Mutating a minibinder against a LysM domain protein

The target was the LysM peptidoglycan-binding domain-containing protein from Oceanithermus sp.

Target sequence: MKTFALGVLLVLGGALAGSYRVQPGDTLWRIAVSHDVDLTVLLLLNPEAAGGLKAGTELRLPERHRVAKGETLWRIARRYGTDVATLKRLNGLQSDALAVGQELWVPPAPAASASLCRPLRRFR

Starting binder sequence: MAEKYIKHLKNLIKKTDSPKFKAFLEEFIKKIEAGEFSSEEEIEKYFDEQYAANGFMEDLLALAA

Structure prediction before any mutation:
Amino acid sequence: MKTFALGVLLVLGGALAGSYRVQPGDTLWRIAVSHDVDLTVLLLLNPEAAGGLKAGTELRLPERHRVAKGETLWRIARRYGTDVATLKRLNGLQSDALAVGQELWVPPAPAASASLCRPLRRFR
Amino acid sequence: MAEKYIKHLKNLIKKTDSPKFKAFLEEFIKKIEAGEFSSEEEIEKYFDEQYAANGFMEDLLALAA
Repeated sequence: MKTFALGVLLVLGGALAGSYRVQPGDTLWRIAVSHDVDLTVLLLLNPEAAGGLKAGTELRLPERHRVAKGETLWRIARRYGTDVATLKRLNGLQSDALAVGQELWVPPAPAASASLCRPLRRFR
Repeated sequence: MAEKYIKHLKNLIKKTDSPKFKAFLEEFIKKIEAGEFSSEEEIEKYFDEQYAANGFMEDLLALAA
């Protein structure tokens, strides 16, 4: 099922890129496992969900970013419209040190950066 | 199938300082490994039921803080 993550994410729940619309009967646990995202990271991105999920609510899904050669937390933070402190909190990091190929949880990219990952919705 | 649930439970075990929550998570893994659940829906339902019944929302909030 991992091979359809791109297409299925766009189909499931009518979600826009980087978000998920809560369905009746969903829980944070179920959403986290089905999307293969860390539950605590999901809560950090969606603090309002701590009091309970409401169907129809849009959740921000964390994305995975693989550290490229020469990348820093600072550069990655700017790319995803966040800051170094947030990246460290999402990933439980104690220092700024990164390894090439290390996977990080990041918030979904902001709309300006989303031009690289355009939504599938078409305008005519 | 069951491996993704165990992975997520182990991640929570590593993070939590709550003995009650940790014991629940460890027992849950043992049940999954013992084959007590016949479907993913049963695994998900068990977590949801125990989570609600034991008030583990506070334990999750502590991890997200």

All structures and effects on binding described here were computed, and none was measured by experiment.

1. The A64D mutant was predicted to bind far less strongly than the starting design, which remained the incumbent. In binder helix 4, Ala64 had rested against the target's Leu43 and Leu44. With aspartate there, the binder could not be placed reliably, perhaps because burying a charge against leucines is costly.

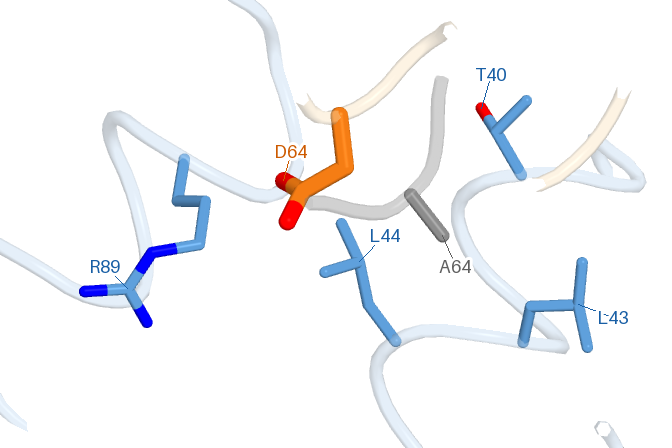
A64D laid onto the earlier design's pose near target Thr40, Leu43, Leu44 and Arg89, with the old side chain gray, the new one orange and target residues blue. Dashes in these pictures mark polar contacts in a single prediction; only those that persist from model to model count as bonds in the text.

2. By the model's reckoning, the A64V mutant was a stronger binder than the incumbent, and replaced it. Valine kept the contacts with target Leu43 and Leu44, reached Thr40 and made a backbone hydrogen bond to Arg89. Binder Leu60 also gained contact with target Leu43. The patch apparently had room for a slightly larger nonpolar group.

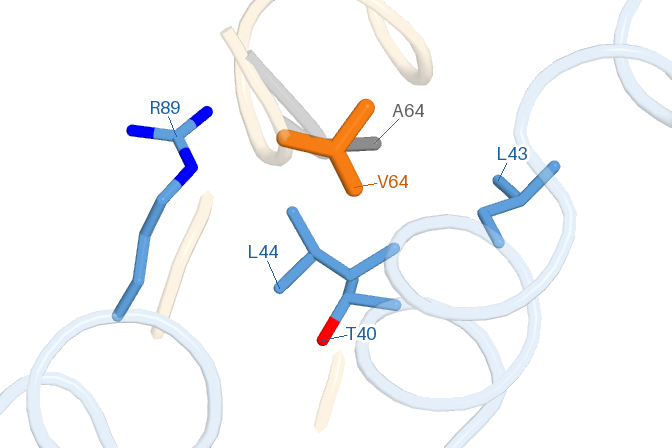
A64V beside target Thr40, Leu43, Leu44 and Arg89.

3. In terms of predicted binding, F47L made the binder inferior to the incumbent and was dropped. Both side chains at this helix 3 position lay against target Trp29, so the contacts alone did not explain the loss. A flat aromatic ring may have fitted the tryptophan better than branched leucine.

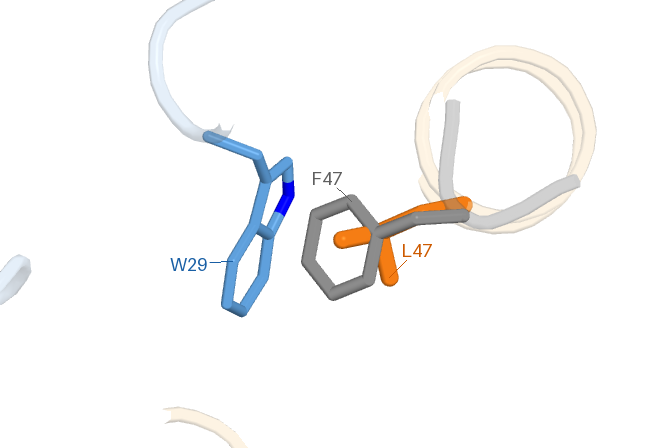
F47L beside target Trp29.

4. Together, K15M and L60I reduced modelled binding, and neither was kept. In binder helix 1, Lys15 had formed a salt bridge with target Asp38 and a hydrogen bond to Thr40, whereas methionine merely touched Thr40. In helix 4, Ile60 retained target Leu43 but lost Leu39. Either mutation could have been responsible.

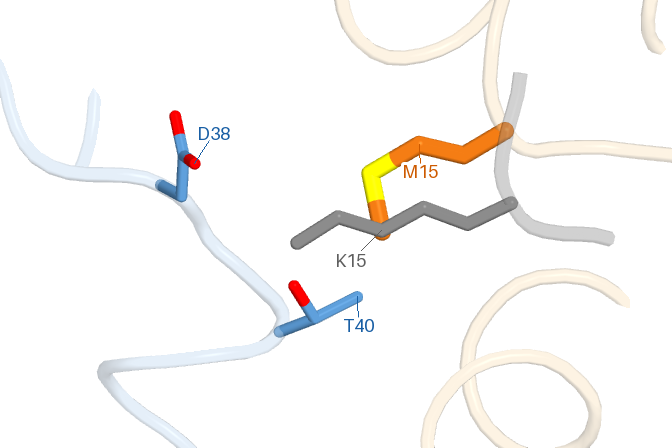
K15M beside target Asp38 and Thr40.

5. The H8V mutant was expected to associate with the target less readily than the incumbent, and was set aside. His8, in binder helix 1, had spanned target Trp29, Val33 and Asp36, while the shorter valine reached only Val33. A new contact between binder Phe28 and target Trp29 apparently did not compensate.

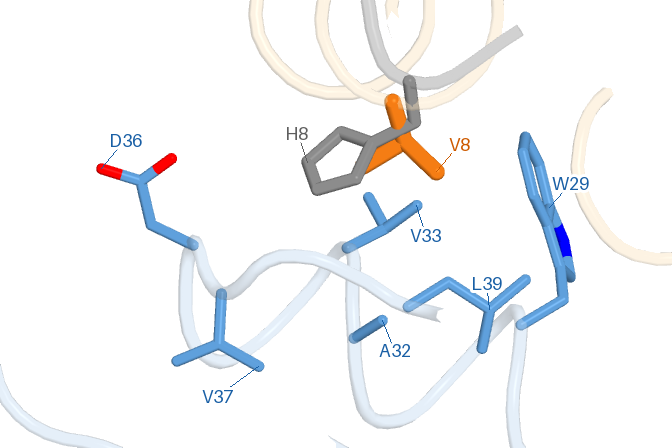
H8V among target Trp29, Ala32, Val33, Asp36, Val37 and Leu39.

6. The L63I mutant was predicted to bind more strongly and became the incumbent, carrying A64V with it. Leucine and isoleucine at this helix 4 position both leaned on target Thr40, and binder Glu44 lost its salt bridge with target Arg30. The contacts therefore offered no clear reason for the gain, though isoleucine's shape may have suited the threonine better.

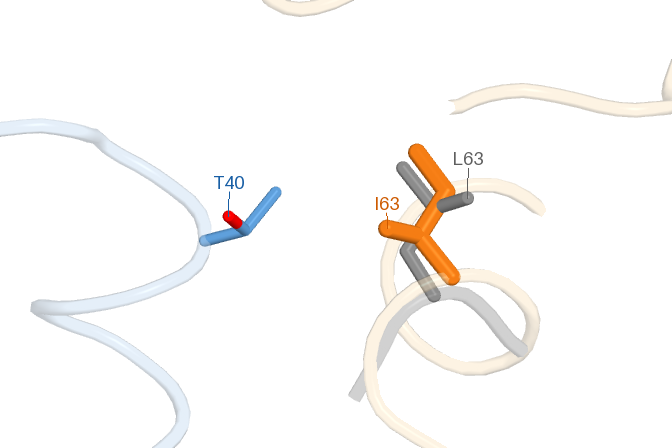
L63I beside target Thr40.

7. By the model's reckoning, the mutant with D48S and L61I was a weaker binder, so the incumbent stood. Asp48, in binder helix 3, had made a hydrogen bond to target Thr27 and a salt bridge with Arg30, but serine only grazed Thr27. In helix 4, Ile61 met target Ala50 as leucine had. The lost polar contacts were a plausible cause, even though binder Glu44 regained its bridge to target Arg30, but this mutant could not separate the two mutations.

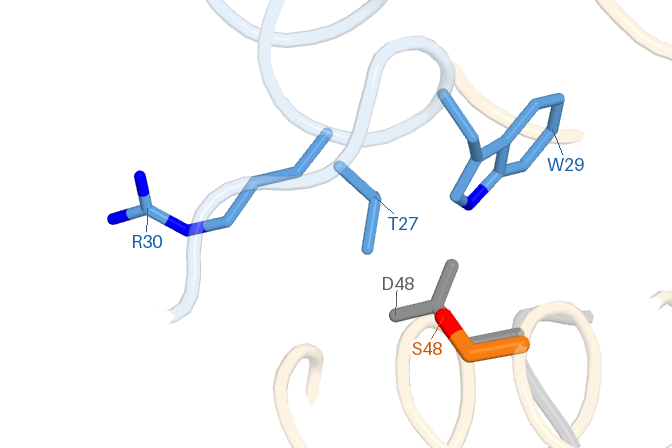
D48S beside target Thr27, Trp29 and Arg30.

8. For computed binding to the target, L61F left the binder inferior to the incumbent and was discarded. Like leucine, phenylalanine at this helix 4 position touched target Ala50. The larger ring found no new partner, and the contacts did not reveal why it fared worse.

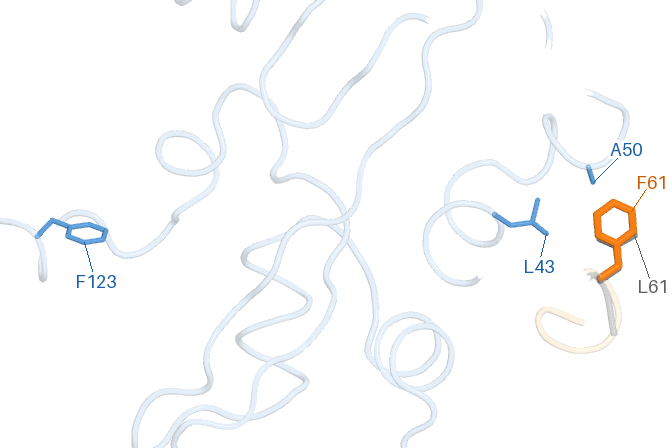
L61F near target Leu43, Ala50 and Phe123.

9. In this binder, I63E sharply reduced predicted binding and was rejected. Isoleucine had sat against target Thr40, whereas glutamate found no lasting partner. Binder Val64 also lost target Leu43, suggesting that the charge unsettled the nonpolar contacts of helix 4. Elsewhere, binder Glu44 replaced Asp48 in bridging to target Arg30, and binder His8 gained contact with target Asp36.

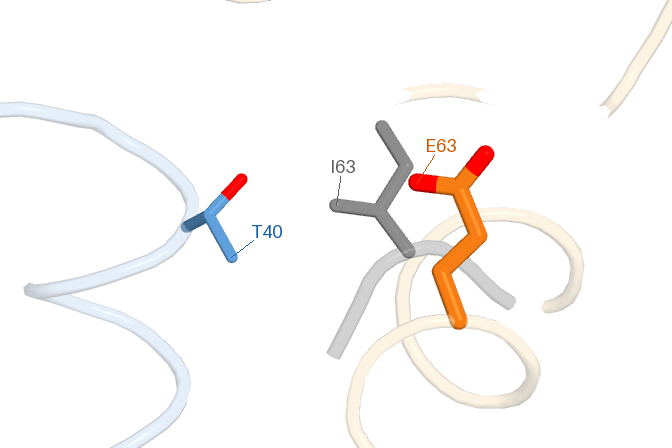
I63E beside target Thr40.

10. The mutant with K15F and E44A was expected to associate far less readily than the incumbent, and was not retained. Binder Lys15 had bonded to target Asp38 and Thr40, and Glu44 in helix 3 had lain against target Arg30. Neither replacement held a steady contact. As with K15M, removing the lysine accompanied a decline, but again a second mutation prevented assigning the blame.

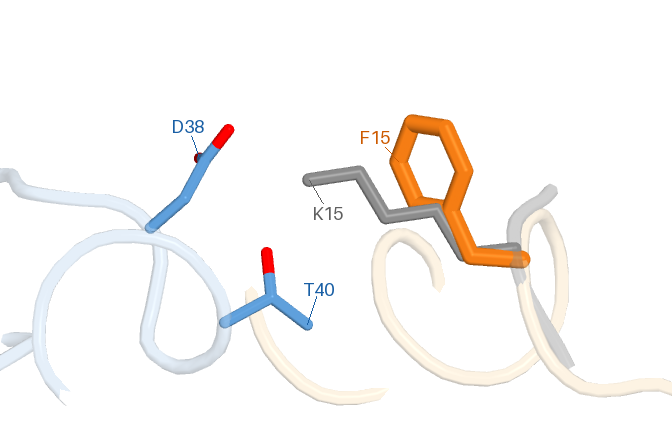
K15F beside target Asp38 and Thr40.

11. The mutant with K4F and V64F was predicted to bind far less strongly, leaving the incumbent in place. Lys4, in binder helix 1, had touched target Val33, while binder Val64 had nestled among target Thr40, Leu43 and Leu44. No dependable bound arrangement emerged for the mutant. Phenylalanine may have been too bulky at position 64, although K4F could also have contributed.

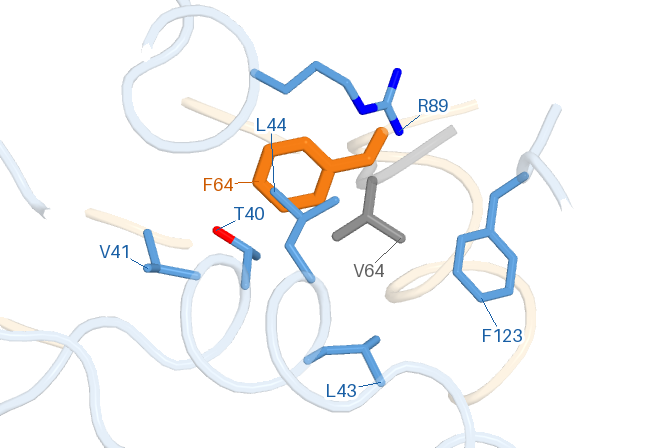
V64F laid onto the earlier design's pose near target Thr40, Val41, Leu43, Leu44, Arg89 and Phe123.

12. The model judged the H8Y mutant a far weaker binder than the incumbent, so histidine stayed. Binder His8 had contacted target Trp29 and Val33 and made a hydrogen bond to the backbone of Val37. With tyrosine, the binder's position on the target became uncertain. Since smaller valine had also fared worse, the site seemed to favor histidine's particular size and polarity.

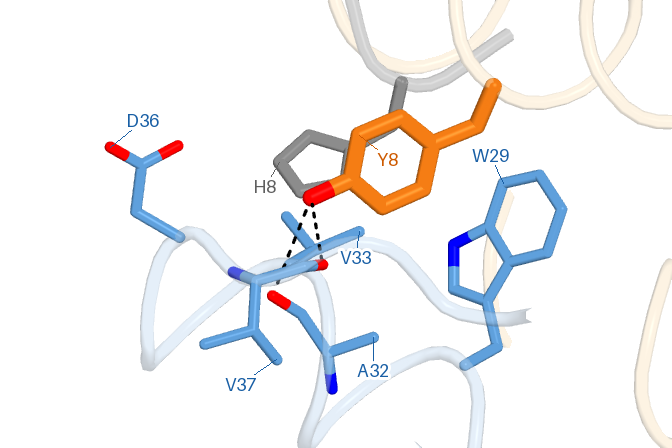
H8Y among target Trp29, Ala32, Val33, Asp36 and Val37.

13. In terms of predicted binding, E44P with F47Y put the binder about on par with the incumbent, which was retained. In helix 3, Pro44 kept glutamate's contact with target Arg30 and added Trp29, while Tyr47 met that tryptophan as phenylalanine had. Target Trp29 also gained binder Phe28 as a partner but lost binder His8. The effects may have been small or may have cancelled.

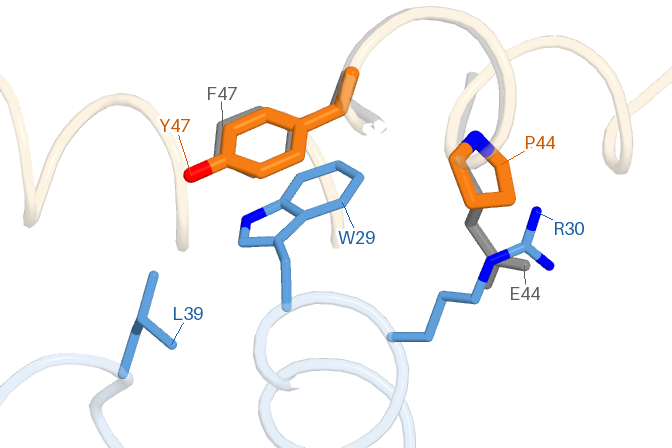
E44P and F47Y near target Trp29, Arg30 and Leu39.

14. Together, Y5Q and E44N greatly boosted modelled binding, and this mutant became the incumbent. In binder helix 1, Gln5 preserved tyrosine's contacts with target Trp29 and Val33. Where binder Glu44 had touched only target Arg30, Asn44 also lay against Trp29 and formed a hydrogen bond with it. Binder His8 gained target Ala32 and Asp36, while binder Lys4 lost target Val33. The short, neutral amide at position 44 plausibly suited the tryptophan, whose ring NH can donate a hydrogen bond, but neither mutation was tested alone.

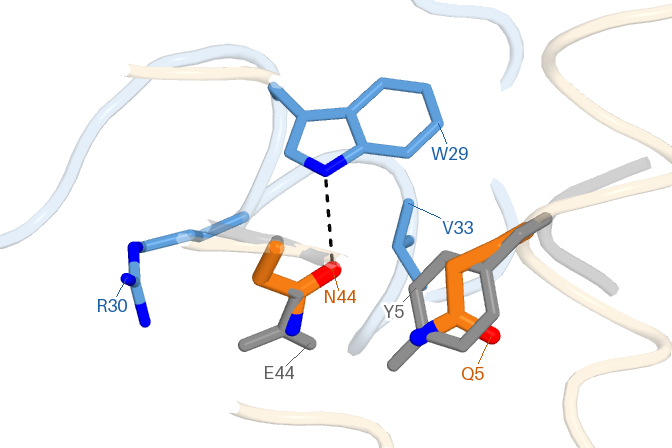
Y5Q and E44N near target Trp29, Arg30 and Val33.

15. The K7Q mutant was expected to associate about as readily as the incumbent, and was not adopted. Lys7, in binder helix 1, had formed a salt bridge with target Asp36 but also sat near the positive charge of target Arg64. Glutamine made no persistent contact. Removing an attraction together with a repulsion may have left little net change.

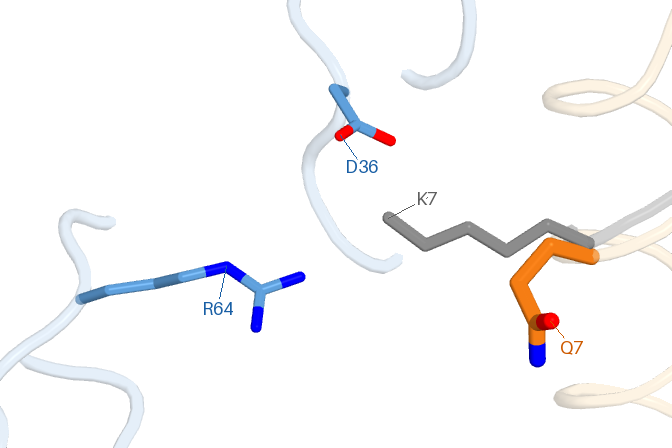
K7Q near target Asp36 and Arg64.

16. The D48S mutant was predicted to bind less strongly, and the incumbent stood. Serine kept the hydrogen bond to target Thr27 but lost aspartate's close packing there and its salt bridge with Arg30. That arginine also lost its salt bridge with binder Glu41 and its contact with binder Asn44. Made alone this time, the mutation supported the inference that Asp48 helped hold helix 3 against the target.

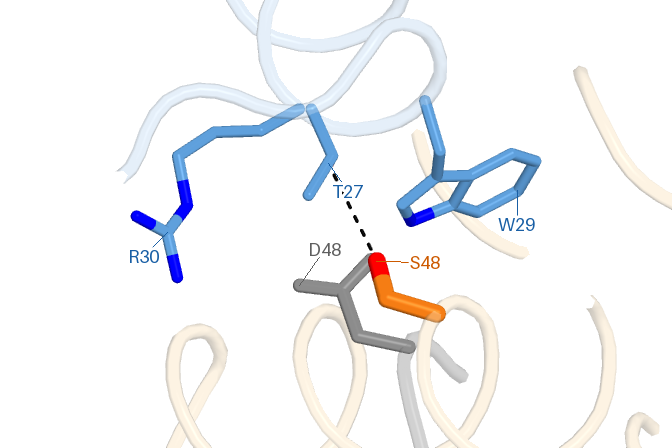
D48S beside target Thr27, Trp29 and Arg30.

The best design overall was mutant 14, which carried Y5Q, E44N, L63I and A64V. It was predicted to bind far better than the starting design, and its interface was modelled with confidence.

Final binder sequence: MAEKQIKHLKNLIKKTDSPKFKAFLEEFIKKIEAGEFSSEEEINKYFDEQYAANGFMEDLLAIVA

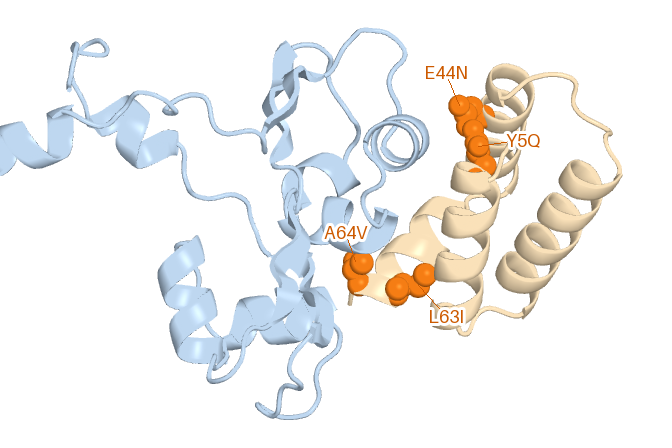
The whole final complex, with the target pale blue, the binder pale orange and the side chains that differ from the start as orange spheres.

The predictions favored a binder that surrounded target Trp29 with helices 1 and 3, using Gln5, His8, Leu9, Asn44 and Phe47. Histidine was preferred to valine or tyrosine at position 8, and phenylalanine to leucine at 47, while the neutral amides at 5 and 44 were favored as a pair. Among the binder's charges, the results supported keeping Asp48 opposite target Thr27 and Arg30 and, less certainly, Lys15 opposite target Asp38 and Thr40. The charge of binder Lys7 appeared dispensable.

Along helix 4, the predictions favored nonpolar side chains of moderate size: isoleucine at 63 against target Thr40, valine at 64 against target Leu43 and Leu44, and leucine at 61 against target Ala50. Binder Leu12 and Leu60 covered target Leu39, though neither was tested alone. The changes to avoid were negative charge at 63 or 64, serine at 48, and larger aromatic rings at 8, 61 and possibly 64.